Scientist: How does a nanobody grip a site where aromatic and aliphatic side chains lie among charged groups and loop backbone? The target is an endonuclease from a Thermoproteota archaeon, possibly one domain of it.

Target sequence: MEIKEKGKKYERELVELLKKYGWHSRRIPASLLDVIATKNDRIAVFEVKFTKEEKIKILKEQVANLYDWLSFFSYYPKKEAIIAVKFKRKGWKFINVKEIKDYSISCDMINTWIPWE

Starting nanobody: QVQLVESGGGLVQPGGSLRLSCAASGFTFDGRIVAWFRQAPGKEREGVSWLLVIIGVATYVDSVKDRFTISRHNANNTVYLQMNMLKPEDTAIYYCAAARLGRPSRGSSAFDYWGQGTQVTVSS

Backbone model:
Amino acid sequence: MEIKEKGKKYERELVELLKKYGWHSRRIPASLLDVIATKNDRIAVFEVKFTKEEKIKILKEQVANLYDWLSFFSYYPKKEAIIAVKFKRKGWKFINVKEIKDYSISCDMINTWIPWE
Amino acid sequence: QVQLVESGGGLVQPGGSLRLSCAASGFTFDGRIVAWFRQAPGKEREGVSWLLVIIGVATYVDSVKDRFTISRHNANNTVYLQMNMLKPEDTAIYYCAAARLGRPSRGSSAFDYWGQGTQVTVSS
């Protein structure tokens, strides 16, 4: 299965996880944005990755795309850009990316965003 | 054949209301931004409101904020613009447009599909 097809699987998994915790969420197929979600006055946009490795690099262009989408939604007072990585057999990591730069995300990092809060 | 058809324009007094409709045929709005643009006489076409249809999230230019609401019909391939508290400055031809996938742009160059427009005139 190609990486893109596995990405779609994990995008759907993330959407269901977000719905479980009260978010209104959808995949945006064939777009530069993987997942979007709203809850109350919050809007969160997600780059979704899957890896078999213990870390993955996220390029600043991908982070910039998240912020392009957030700037589009001027009505939300709480706008969040999230990298969501599914590490094979180690679960999800969620990183709130507050600067447009490259990130290296590892399976042992502390989450800086969580869906249940 | 892809088509966007606007309806609901007309003449209205200042302070009045109108609801514009945009019906699509030949494609679905899923995954697209649908927008309303307007063009007043002697002015450039400007965006008014944008809707990311799949999740129902909207944005607006400041001049129509709290007066206009963009929304979609749940069961139909139709987007609405509810215009309340209309002012003479809102007089324009209003166009429905749909963006190609994958672009969060508000600018008209990001929109591939356009309706023919519907006239809104706000005059006492």

Colleague: It has to cover the greasy surfaces while leaving polar groups with partners or water. At the start, mainly CDR2 and CDR3 meet the target's helical Trp69 and Phe72, the loop from Phe73 to Tyr76, and the strand from His24 to Arg26. Numbering runs sequentially along each chain, with no antibody scheme. All structures and binding effects here are predictions, not experimental findings.

Scientist: With that nanobody as the template, what does G102R in CDR3 do?

Colleague: It ranks about the same, so the template stays. Glycine grazes target Ala30 and Ser31, and arginine only brushes Ser31, Leu32 and Trp69. The long side chain finds no firm partner, while binder Leu52 loses its packing against target Trp69.

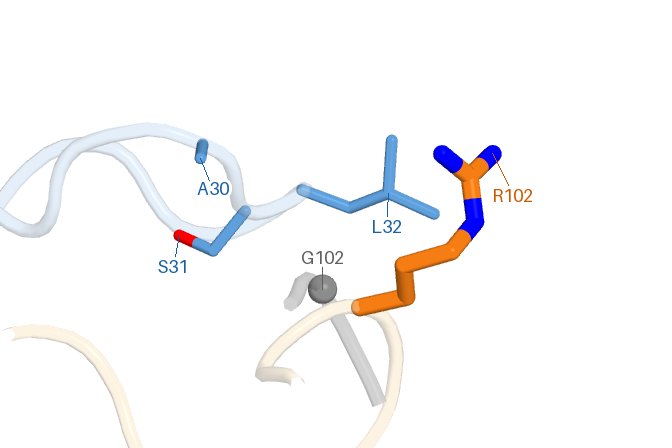
G102R near target Ala30, Ser31 and Leu32, with the old side chain gray, the new one orange and target residues blue. In every panel, a dashed line is a polar contact in that particular model; the text follows the consensus of the predictions, so the two can differ.

Scientist: And L52D, in CDR2?

Colleague: Predicted binding is far weaker. Leucine rests against target Trp69 and Phe73, and the aspartate mutant cannot be placed reliably. A carboxylate probably pays heavily for leaving water to sit among those rings.

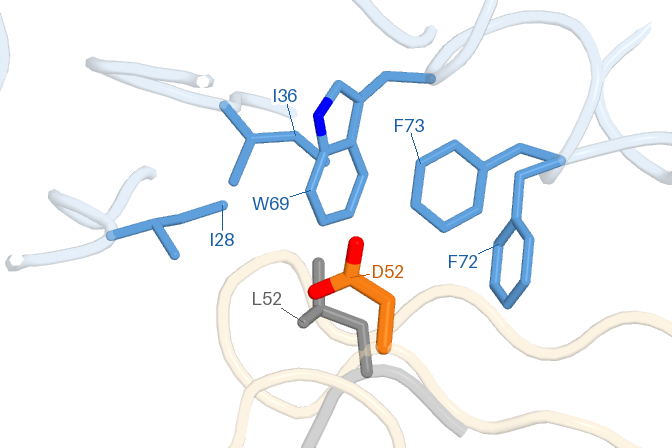
L52D laid onto the earlier pose, near target Trp69, Phe72 and Phe73.

Scientist: What about G31T/I33R/V57I/L101K, across all three CDRs?

Colleague: It ranks far lower, with no dependable binding geometry. In the template, Ile33 meets target Phe72 and Val57 meets Phe73 and Tyr76, while binder Gly31 and Leu101 only skim the surface. New positive charges beside a hydrophobic patch could be responsible, but the swaps are confounded.

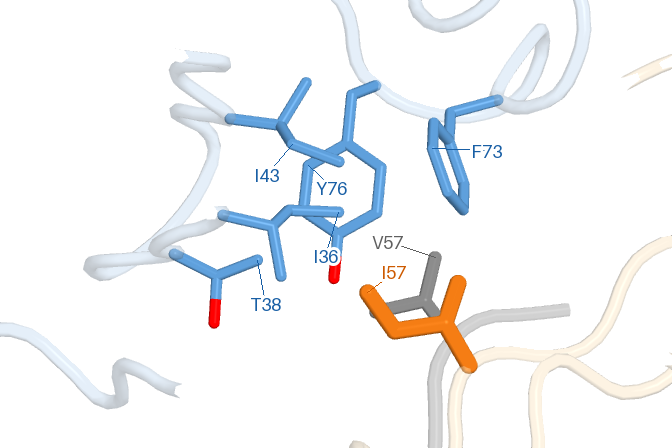
V57I, one swap in this mutant, near target Thr38, Phe73 and Tyr76.

Scientist: What does V57I do alone?

Colleague: Computed binding is essentially unchanged, and valine stays. Isoleucine keeps target Phe73 and Tyr76 and also reaches Thr38, to no evident benefit. The previous drop therefore seems to need at least one of the other swaps.

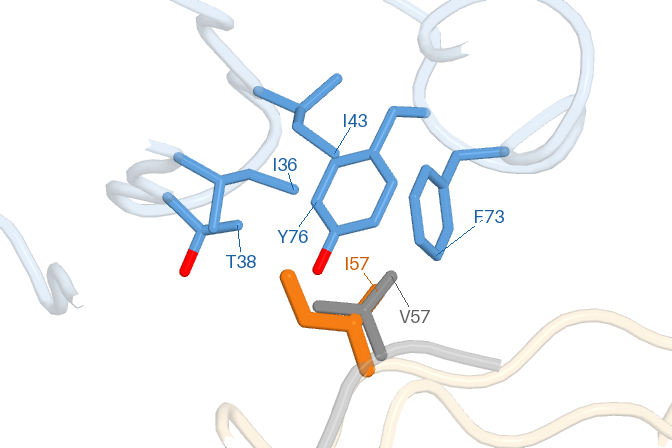
V57I near target Ile36, Thr38, Ile43, Phe73 and Tyr76.

Scientist: How does D30E/L101P/G102T/G107S fare?

Colleague: It ranks higher and becomes the template. In CDR3, Pro101 packs against target Trp69, where leucine only grazed Ala30, and binder Thr102 forms a backbone-to-backbone hydrogen bond with target Leu32. Proline and threonine both restrict the backbone more than the residues they replace, which may hold the loop ready to pair. Binder positions 30 and 107 make no lasting contact before or after, though no single swap can be credited.

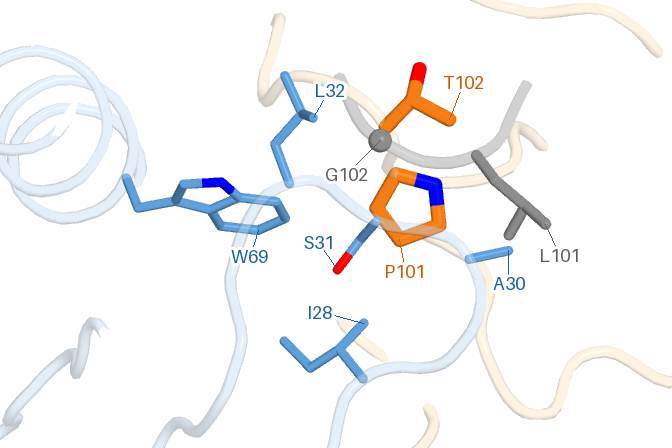
G102T and L101P near target Ala30, Ser31, Leu32 and Trp69.

Scientist: From there, what about I55V/T59P/R103P/R106S?

Colleague: Computed binding goes down sharply, and no convincing complex emerges. The template's Ile55 lies along target His24 to Arg26 and against Ile36, while its Thr59 touches only lightly. Binder Arg103 forms a salt bridge with target Asp68, and binder Arg106 hydrogen-bonds to target Ser74 and the backbone of Ser71 and Phe72. Losing the arginines plausibly removes polar anchors, and the prolines may distort the backbone.

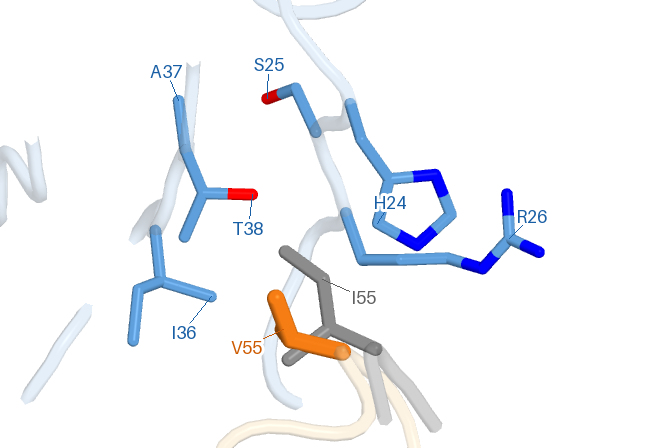
I55V near target His24, Ser25, Arg26 and Ile36.

Scientist: And V57A, in CDR2?

Colleague: Predicted binding is stronger, so this is the new template. Alanine still meets target Phe73 and Tyr76. Elsewhere, binder Glu30 gains a salt bridge to target Arg26, and binder Pro101 gains packing against target Ile28 and Ser31. Since isoleucine is tolerated at 57, valine is unlikely to clash badly, but a methyl group may let the nanobody settle differently.

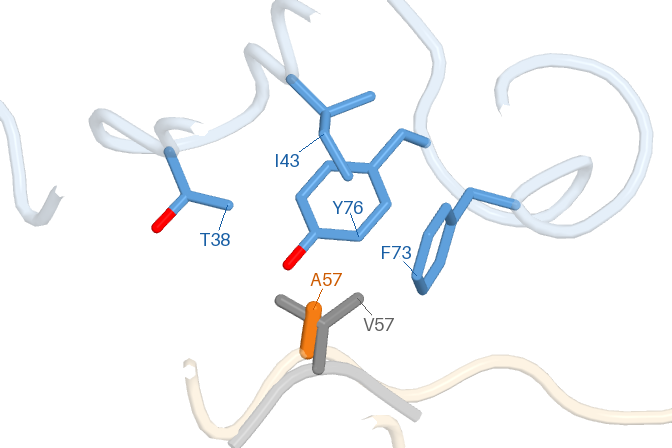
V57A near target Thr38, Ile43, Phe73 and Tyr76.

Scientist: What happens with P101I?

Colleague: The mutant ranks lower. Proline contacts target Ile28, Ser31 and Trp69, whereas isoleucine keeps only Ile28. Binder Ile55 also loses its backbone hydrogen bond to target His24, although binder Thr59 gains a hydrogen bond to target Ser74. Proline stays, its ring apparently offering a shape that hydrophobic bulk alone does not.

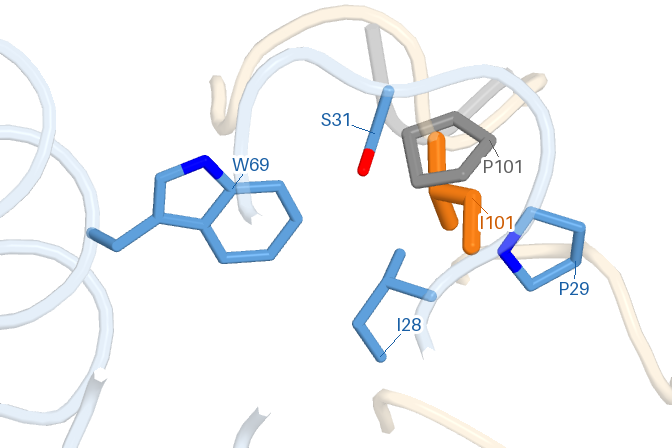
P101I near target Ile28, Pro29, Ser31 and Trp69.

Scientist: And R32Y, in CDR1?

Colleague: The ranking holds level, and arginine stays. Neither side chain steadily touches the target, which fits the indifference to charge here.

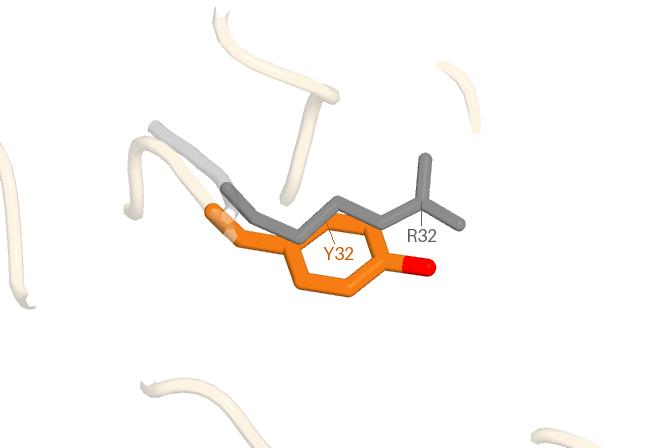
R32Y, with no target residue close enough to draw.

Scientist: What about W50M/L52M/A58L/P101N?

Colleague: Predicted binding is much weaker, and the mutant's placement is uncertain. The template's Trp50 and Leu52 cover target Phe72 and Phe73, its Ala58 lightly touches the aromatic loop, and its Pro101 meets target Ile28, Ser31 and Trp69. Flexible methionines and a polar asparagine may fit these surfaces poorly, but the effects cannot be separated.

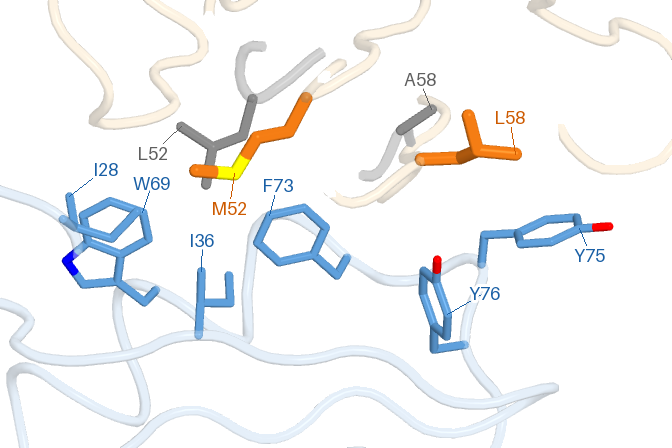
L52M and A58L near target Trp69, Phe73, Tyr75 and Tyr76.

Scientist: And S109A, in CDR3?

Colleague: Computed binding hardly moves, so serine remains. Neither residue has a persistent target contact, and the hydroxyl appears dispensable.

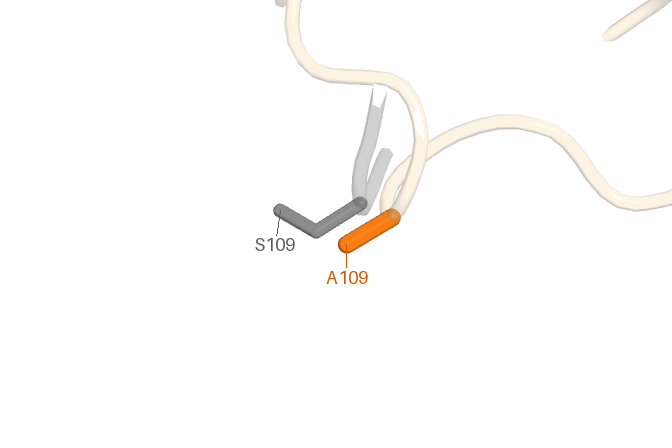
S109A, with no target residue near enough to show.

Scientist: How does F29L/A99K/F111Y fare?

Colleague: Computed binding goes up, and all three swaps enter the template. Position 29 in CDR1 and positions 99 and 111 in CDR3 have no steady target contact before or after, and binder Pro101 even loses its packing against target Trp69. The contacts do not explain this gain. An indirect effect on loop shape is possible.

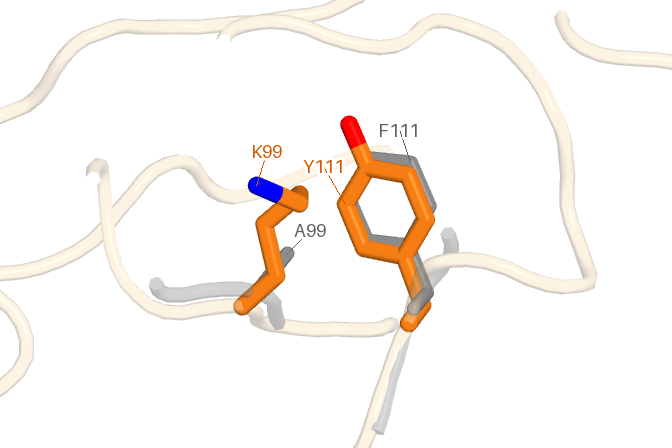
F111Y and A99K, with no target residue close enough to draw.

Scientist: What does L52Y/A57G/P101L/S105A do?

Colleague: It ranks far below the template, without a trustworthy docked arrangement. Binder Leu52 normally lies against target Trp69 and Phe73, where tyrosine may be too bulky. Glycine removes the methyl that meets Phe73, and leucine replaces the proline ring beside target Ile28 and Ser31, recalling P101I. Binder Ser105 only grazes target Phe72. Any of these could contribute.

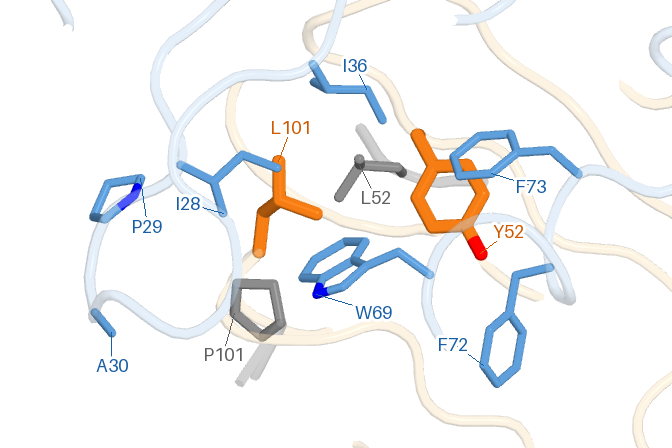
P101L and L52Y near target Ile28, Trp69, Phe72 and Phe73.

Scientist: And T102V/P104L/S105V/R106S, all in CDR3?

Colleague: Predicted binding is far weaker. Val102 keeps the backbone bond to target Leu32, and Leu104 trades target Asp68 for Phe73 while keeping Trp69 and Phe72. Val105 and Ser106 make no steady contact, so arginine's hydrogen bonds to target Phe72 and Ser74 vanish. Binder Ile33 also leaves the target's rings, and binder Ile54 loses its backbone bond to target Arg26. New packing of binder Thr59 against Phe72 apparently cannot compensate.

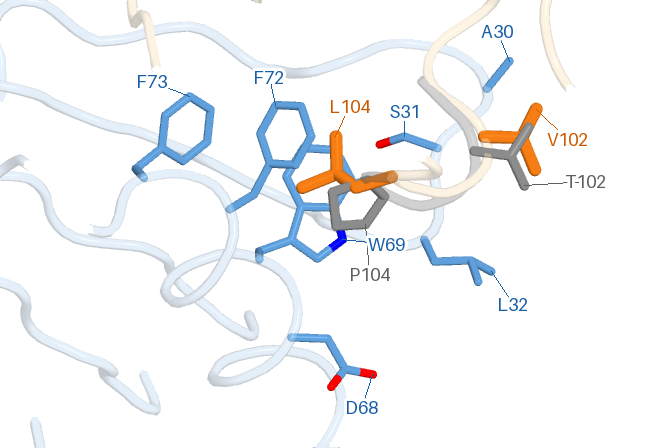
P104L and T102V near target Leu32, Asp68, Trp69, Phe72 and Phe73.

Scientist: What about I33V/A57G/P104M/S105A?

Colleague: Computed binding goes down steeply. The shorter Val33 loses target Trp69 and Phe72, Gly57 scarcely reaches target Phe73, and Met104 keeps Trp69 and Phe72 but loses target Asp68. Ala105 still skims Phe72, and binder Thr59 gains packing there. Binder Arg106, though unchanged, loses its hydrogen bonds, suggesting that nearby packing helps position it.

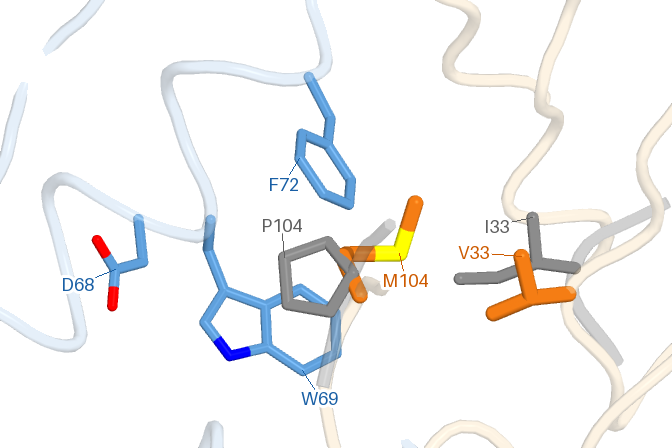
P104M and I33V near target Asp68, Trp69 and Phe72.

Scientist: And I54L/T102A/S105N?

Colleague: This mutant ranks much lower. Leu54 in CDR2 still packs against target Arg26 and adds Ile28, but loses the backbone hydrogen bond to Arg26. Ala102 keeps its bond to target Leu32, Asn105 still brushes target Phe72, and binder Pro101 loses target Ser31. Isoleucine and threonine branch close to the backbone, so replacing them may loosen both loops, though no swap is isolated.

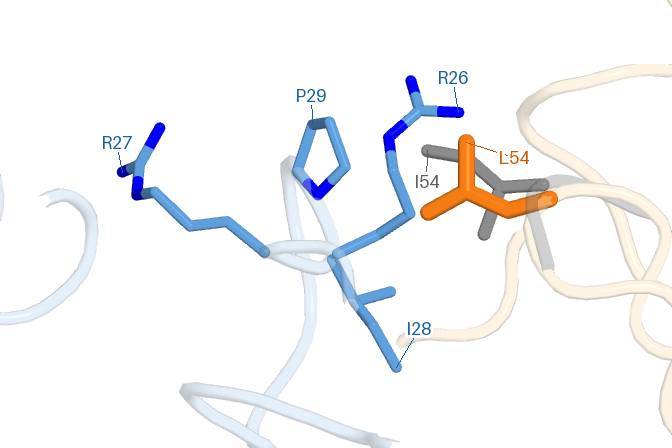
I54L near target Arg26, Arg27, Ile28 and Pro29.

Scientist: Which design is best overall?

Colleague: The template carrying F29L/D30E/V57A/A99K/L101P/G102T/G107S/F111Y. It ranks far higher than the start, and its interface is predicted with confidence.

Final sequence: QVQLVESGGGLVQPGGSLRLSCAASGFTLEGRIVAWFRQAPGKEREGVSWLLVIIGAATYVDSVKDRFTISRHNANNTVYLQMNMLKPEDTAIYYCAAKRPTRPSRSSSAYDYWGQGTQVTVSS

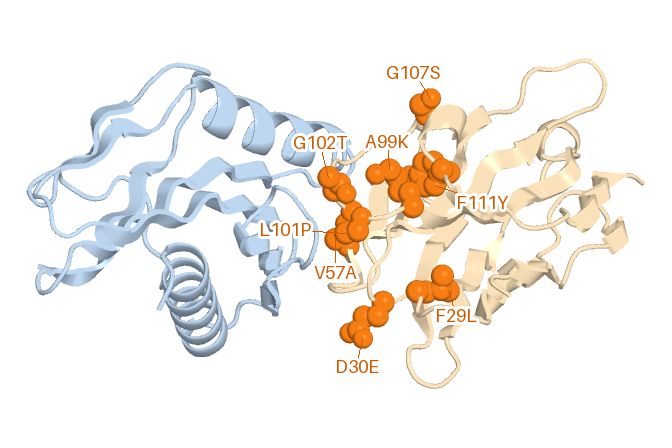
The final complex, with the target pale blue, the binder pale orange and side chains that differ from the start as orange spheres.

Scientist: What does this target want from a binder?

Colleague: The predictions favor closely fitted hydrophobic cover for target Trp69, Phe72 and Phe73, supplied by binder Ile33, Trp50, Leu52, Ala57 and Pro104. Single swaps support leucine over aspartate at 52, a small alanine at 57, and proline over isoleucine at 101, beside target Ile28 and Ser31. Binder Ile55 covers the target strand, while framework Tyr60, Lys65 and Asp66 meet target Tyr75.

Around that core, the favored design makes polar links from binder to target: Glu30 to Arg26, backbone bonds from Ile54 to Arg26 and Thr102 to Leu32, and Arg106 to Ser74 and the Phe72 backbone. The predictions argue against burying an acid at 52 or giving up Pro101. Less certainly, because those swaps come in groups, they disfavor shortening or charging Ile33, trimming 57 to glycine, and replacing Ile54, Pro104 or Arg106.